# Mutational analysis of a minibinder against a Corynebacterium Ig domain protein

Target, a putative Ig domain-containing protein from an unclassified Corynebacterium (possibly a single domain of it): MTDKVTVVEGQEADPFDTAKDVPEGGKVEVENLPGGLTVDPETGKVTGIPDKLDWGKDEEERDVTVTVTITDKDGKVVAKEDKVITVQRDTDGDGKPDVTDTDDDGDGATDEEEKEAG

Starting minibinder, 77 residues: NPEKREAVRELYREMNRAFKADPEKFRDAAEDIIDRLRENGLTDLADRVRAALETADKPSELFDAMVEIFWAWLKSN

Predicted starting complex, target first:
């Protein structure tokens, strides 16, 4: 199973798998899935646009632990595993997360970046 | 067109939330999404969603088809 996935707030996530071995007719449920994301219960594929989070002043990403439960066609649990989804902040909403912007931290100690919510 | 792209992103959010909230009512949400796509001048996209609605046998099939339609559109625009 995929252990770690990164998504960007307000940006359509590339669909990703939470499970590798979903039995035929089985179902995948994901507890604590970040808001705005949805899991297809037949495939375990997650899609959507994650909701904006209440970010701390210097917080650029947050790890969200989710619990993936796989049941077979009869409803029996065949796997249950925790996974981490990292939600990255995108302050200006342009689809480029703050953490990947090469010039978002400024290189001078006296350079202060303004934080503005959308 | 940035305005149309934002409308599609909002509808994609609503699509995902509606399926998560109640898969059994997702067909109704899809009908609403089609209407809203047309209101935003996205008739070609609405027609693709309509085709998926008419072809899918169950909510998961409809949802997966719509995800593919929306995600591909957003990646190209």
């Amino acid at each position: 199973m995929t252990d770690k996935v990164t998504v960007v707030e307000g940006q359509e996530a590339d669909p990703f798998d939470t499970a590798k071995d979903v039995p035929e007719g089985g179902k995948v449920e994901v507890e604590n899935l970040p808001g705005g994301l949805t899991v297809d219960p037949e495939t375990g594929k997650v899609t959507g646009i994650p909701d904006k989070l209440d970010w701390g002043k210097d917080e650029e990403e947050r790890d969200v632990t989710v619990t993936v439960t796989i049941t077979d066609k009869d409803g029996k649990v065949v796997a249950k595993e925790d996974k981490v989804i990292t939600v990255q902040r995108d302050t200006d909403g342009d689809g480029k997360p703050d953490v990947t912007d090469t010039d978002d931290d400024g290189d001078g100690a006296t350079d202060e970046e303004e934080k503005e919510a959308g | 067109n940035p305005e149309k792209r934002e409308a599609v992103r909002e509808l994609y959010r609503e699509m995902n939330r509606a399926f998560k909230a109640d898969p059994e009512k997702f067909r109704d949400a899809a009908e609403d999404i089609i209407d809203r796509l047309r209101e935003n001048g996205l008739t070609d996209l609405a027609d693709r969603v309509r085709a998926a609605l008419e072809t899918a046998d169950k909510p998961s099939e409809l949802f997966d088809a719509m995800v593919e339609i929306f995600w591909a559109w957003l990646k190209s625009n």

The site comprised target strand residues, including T38, D40 and T47, and loops spanning G10 to P15, P41 to T43, and G48 to I49. The binder met this rather acidic surface with helices 1 and 4 and the loop residue K58. All structures and binding outcomes below were predicted, and none was measured.

Each mutant was compared with the parent sequence, meaning the best design up to that point. Mutations always refer to the binder.

## 1. K58D and V67I

The K58D/V67I mutant was far less likely to bind, by the model, and was discarded. In the parent sequence, K58 formed a salt bridge with target E42, and V67 in helix 4 rested against target T47. The mutant could not be placed reliably on the target. Charge reversal or the extra bulk of isoleucine may have been responsible.

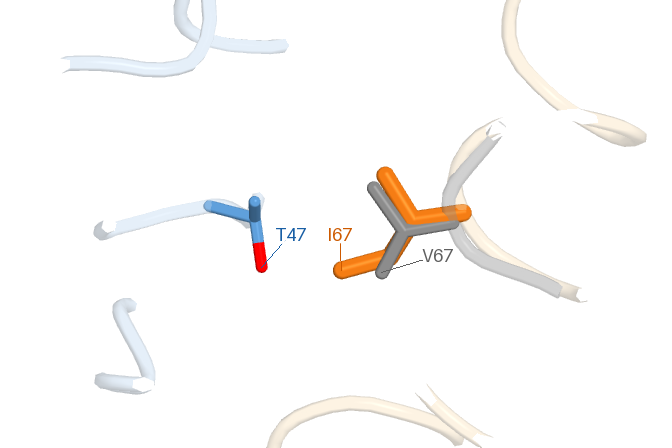
V67I near target T47, with the mutant overlaid on the parent pose, the old side chain gray, the new one orange and target residues blue. Throughout, dashed lines are the polar contacts of just the one model drawn; the discussion ignores those that don't recur across predictions.

## 2. N16Q and L74K

Combining N16Q with L74K gave a much poorer predicted binder, with no dependable binding geometry. N16 in helix 1 had made a backbone hydrogen bond to target T38 and a hydrogen bond to target T47, while L74 in helix 4 lay against target E12. Glutamine reaches farther than asparagine, and lysine puts a charge in place of a hydrophobic group. Their effects could not be separated.

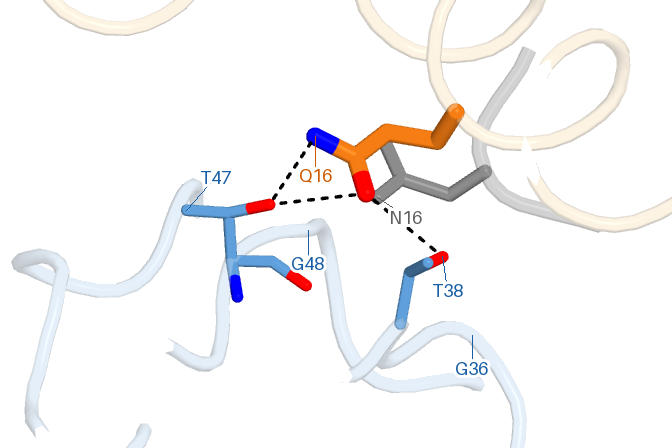
N16Q beside target G36, T38, T47 and G48.

## 3. V67N

V67N was strongly disfavored by the calculation and was dropped. The contact between valine and target T47 gave way to an uncertain pose. Asparagine is similar in size but polar and less suited to a helix, suggesting that nonpolar packing or helix stability mattered here.

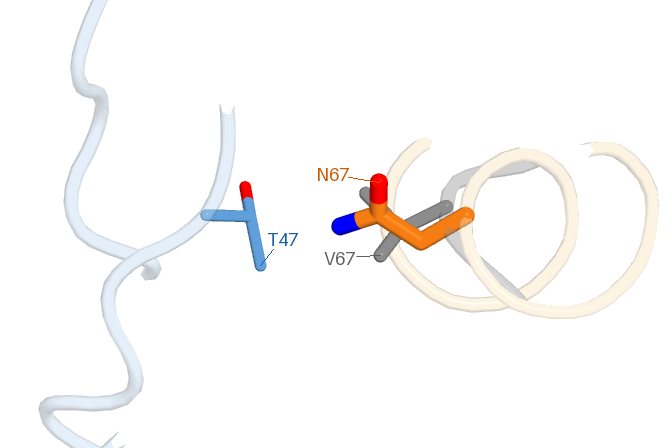
V67N near target T47, superimposed on the parent pose.

## 4. Y12F and F19R

With Y12F and F19R, both in helix 1, the modelled interface deteriorated sharply, and no trustworthy complex emerged. Y12 had lain across target E12, G48 and I49, and F19 against target P41. The mutant lost the tyrosine hydroxyl and exchanged an aromatic contact with proline for a flexible, charged side chain. Either change could have been costly.

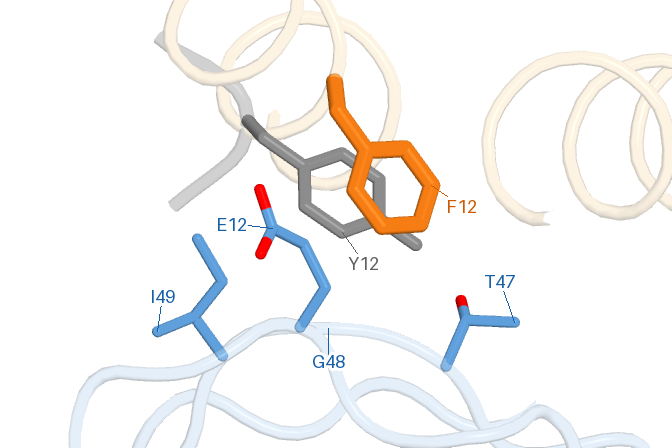
Y12F among target E12, T47, G48 and I49.

## 5. N16F

N16F alone was predicted to destabilize the complex severely, leaving its arrangement unresolved. Phenylalanine cannot reproduce the hydrogen bond from asparagine to target T47, and its ring may be too large for the space beside target T38. The position appeared to suit a compact polar residue.

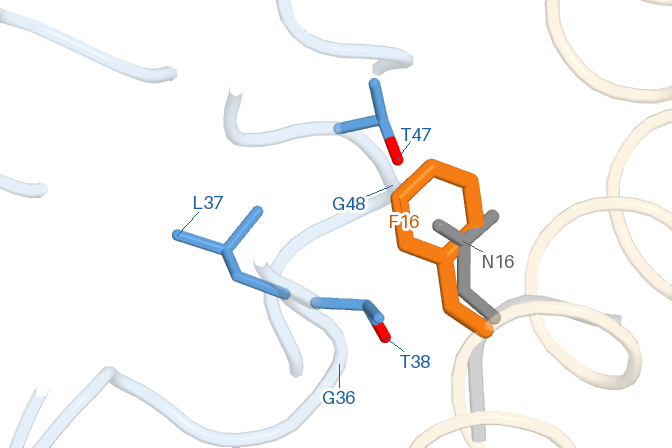
N16F overlaid on the parent pose, with target G36, L37, T38, T47 and G48.

## 6. K58E

The model rated K58E far less likely to bind and found no convincing pose for it. The mutation put an acid where lysine had paired with target E42. Repulsion from the acidic target loop is a plausible cause, and would also fit the earlier mutant containing K58D.

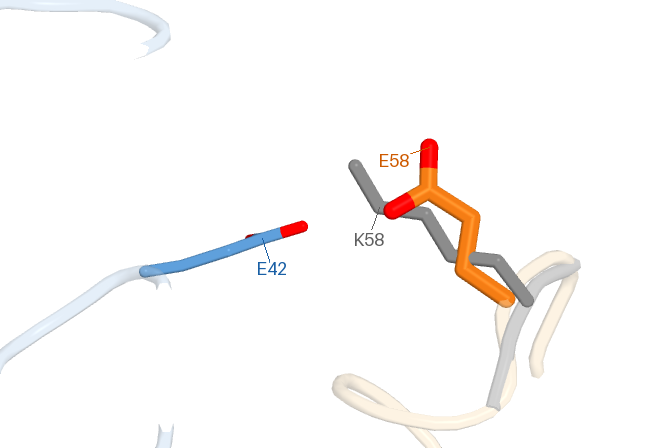
K58E near target E42, with the mutant placed on the parent pose.

## 7. F63Y

F63Y, in helix 4, was a markedly poorer predicted binder. F63 had contacted target T38, whereas the mutant had no well-defined docking position. The added hydroxyl may have been crowded or buried without a partner, but the contacts did not establish why so small a change cost so much.

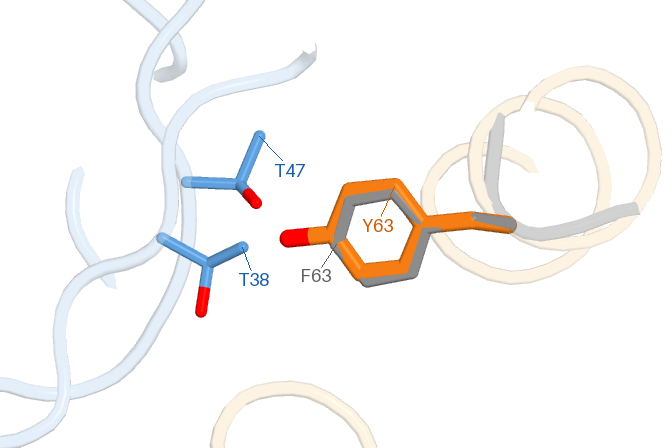
F63Y superimposed on the parent pose, near target T38 and T47.

## 8. V67P

The calculation heavily disfavored V67P, for which no reliable complex was obtained. Proline lacks the amide hydrogen needed within a helix, so it probably distorted helix 4 as well as disturbing the contact with target T47.

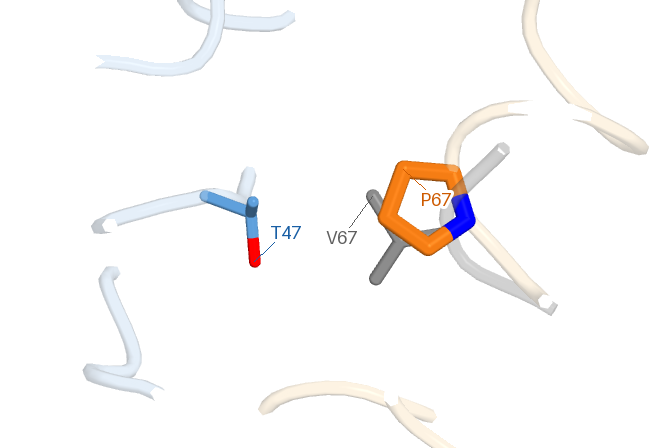
V67P beside target T47, overlaid on the parent pose.

## 9. N16S and K58F

Together, N16S and K58F were predicted to destabilize the complex greatly, and the pose was again uncertain. Serine may be too short to replace N16 between target T38 and T47, and phenylalanine cannot form a salt bridge with target E42. Neither mutation could be singled out. The starting design remained the parent sequence.

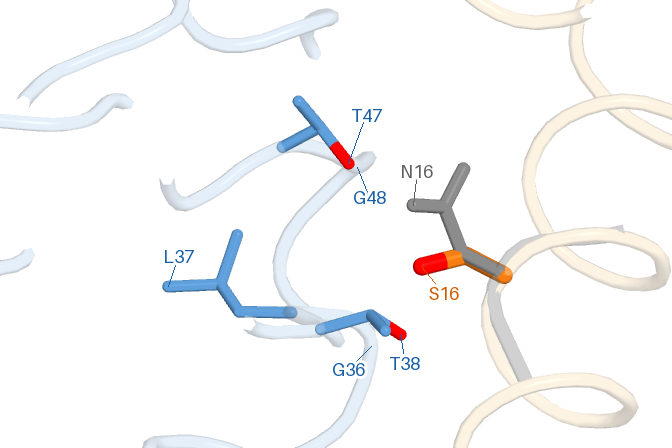
N16S on the parent pose, with target G36, L37, T38, T47 and G48.

## 10. W71V

W71V improved the modelled interface and was carried forward. In helix 4, tryptophan had touched target D14 and P15, whereas valine touched only P15. Elsewhere, binder Y12 gained a hydrogen bond to the backbone of target G48, and binder F19 lost contact with target P41. The smaller side chain may have let the helices settle differently while keeping a nonpolar contact with the proline.

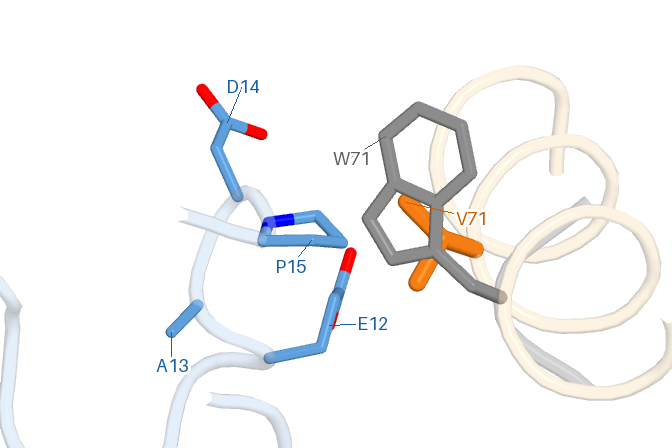
W71V beside target E12, A13, D14 and P15.

## 11. E61P

Adding E61P gave a better predicted binder, which became the parent sequence. Neither residue at this position, early in helix 4, made a lasting target contact. Nearby, binder S60 gained a hydrogen bond to target E42, and binder D64 left its like-charge encounter with target D40 to form a salt bridge with target K45.

The effect was presumably indirect: proline is often accommodated in the first turn of a helix, and the mutation also removed a negative charge. The salt bridge from binder K58 to target E42 disappeared, so that pairing was not required in this background.

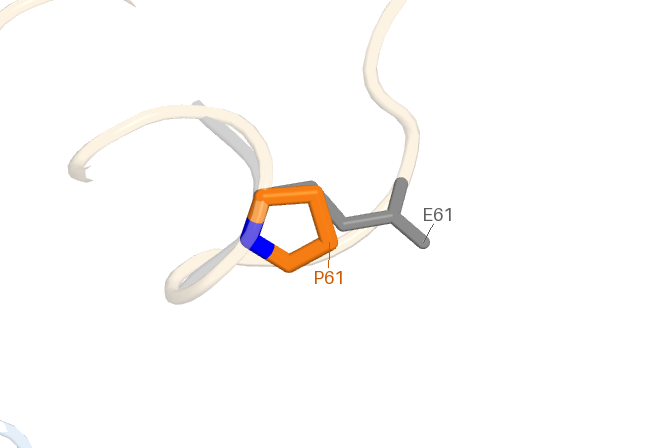
E61P, with no target residue close enough to be drawn.

## 12. V67N

In the W71V/E61P background, V67N was less likely to bind, by the model, and valine was kept. This time a pose was obtained, in which asparagine maintained the contact with target T47 and added a hydrogen bond to it. That bond apparently did not repay the cost of burying a polar amide or weakening the helix, consistent with the larger loss in the starting background.

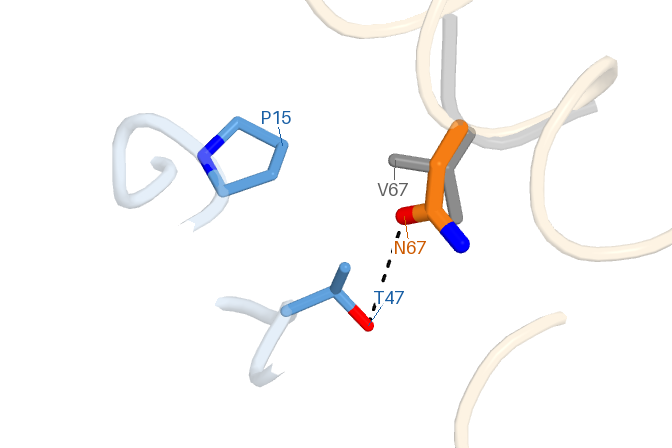
V67N near target P15 and T47.

## 13. F19A and V67F

The modelled interface deteriorated drastically with F19A and V67F, and the binder could not be positioned with confidence. In the parent sequence, F19 now lay against target D40, and V67 still met target T47. Alanine may have left a gap, or phenylalanine may have crowded the threonine, but the pair did not distinguish these possibilities.

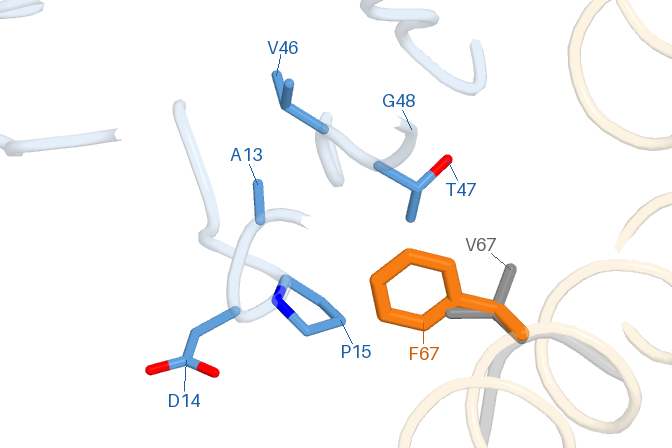
V67F overlaid on the parent pose, among target A13, D14, P15, V46, T47 and G48.

## 14. D64T

D64T left predicted binding essentially unchanged and was not adopted. Aspartate in helix 4 had formed a salt bridge with target K45, while threonine only grazed target D40 and K45. The hydrogen bond from binder S60 to target E42 was also lost. These polar contacts may have contributed little, or removing an acid near target D40 may have offset their loss.

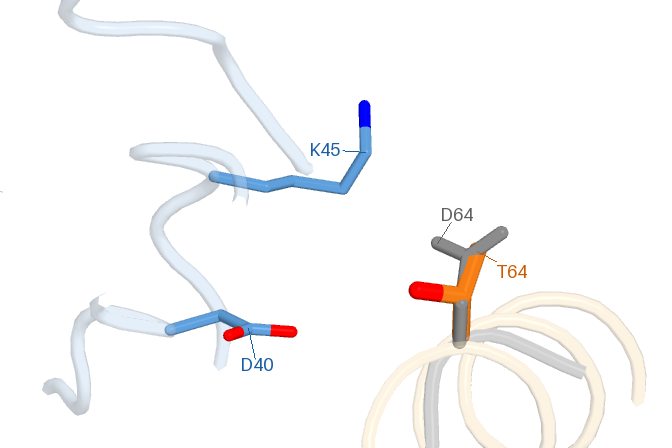
D64T near target D40 and K45.

## 15. Y12P and V67L

Y12P with V67L was a far poorer predicted binder and yielded no credible pose. Y12 had covered target E12, G48 and I49 and hydrogen-bonded to the G48 backbone. Proline removes both ring and hydroxyl and probably disrupts helix 1. Leucine may also fit target T47 less well than valine, although its own effect was not isolated.

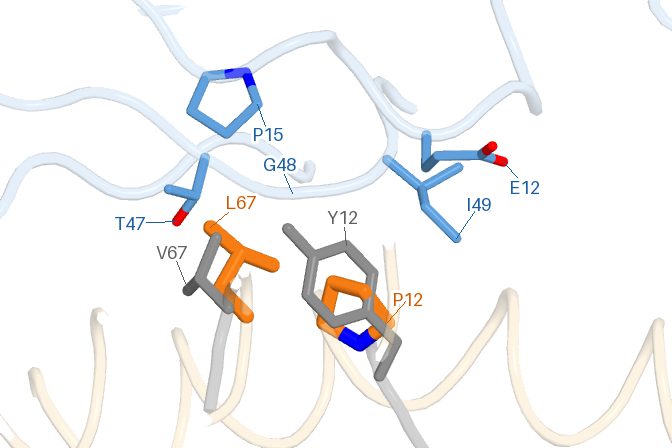
Y12P and V67L superimposed on the parent pose, with target E12, P15, T47, G48 and I49.

## 16. R5V and E68M

The calculation favored R5V with E68M, and both were retained. R5 in helix 1, initially paired with target E12, by now only brushed target Q11 and E12, and valine made no persistent contact. Position 68 in helix 4 had no stable target partner before or after. Binder R9 lost its hydrogen bond to the backbone of target G10. The contacts did not explain the gain, and neither mutation could be credited alone.

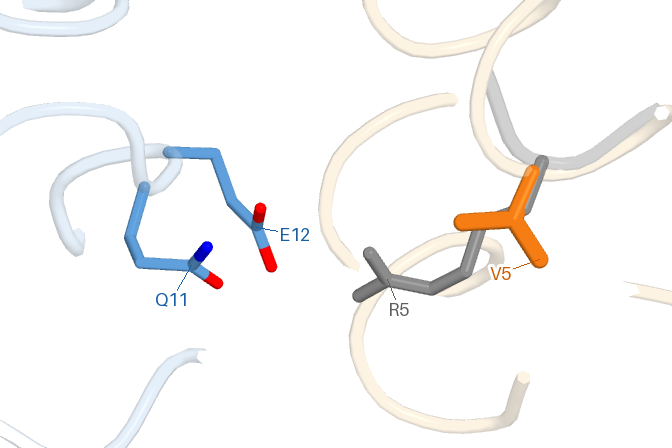
R5V near target Q11 and E12.

## Final design and interface preferences

The best design carried R5V, E61P, E68M and W71V. It was a much better predicted binder than the starting design, and its interface was modelled with confidence.

Final sequence: NPEKVEAVRELYREMNRAFKADPEKFRDAAEDIIDRLRENGLTDLADRVRAALETADKPSPLFDAMVMIFVAWLKSN

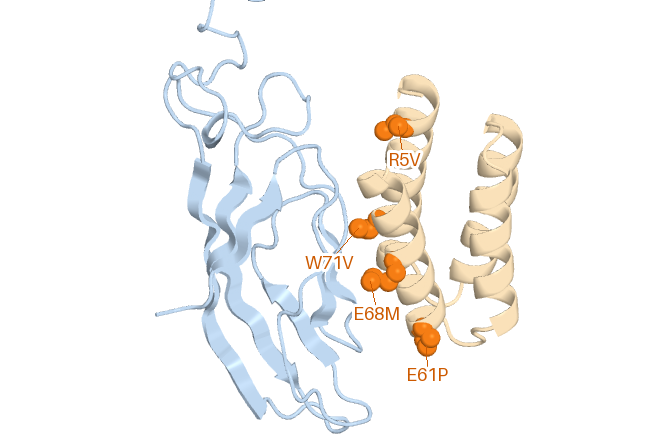
The final complex, with the target pale blue, the binder pale orange and side chains that differ from the start shown as orange spheres.

The predictions favored a compact polar residue at binder position 16, where asparagine hydrogen-bonded to target T38 and T47, and small nonpolar residues at 67 and 71, against target T47 and P15. Aromatic Y12 covered target E12, G48 and I49, and F19 met target D40, although neither was mutated alone. Binder R9 and R13 flanked target I49, L74 lay against target E12, and K75 paired with target D14. Proline was favored at 61, away from the target, while position 64 accepted aspartate or threonine.

The calculations argued against a bulky ring at 16 or 71, asparagine or proline at 67, tyrosine at 63 and an acid at 58. An added hydrogen bond or salt bridge was not in itself a dependable guide to predicted binding.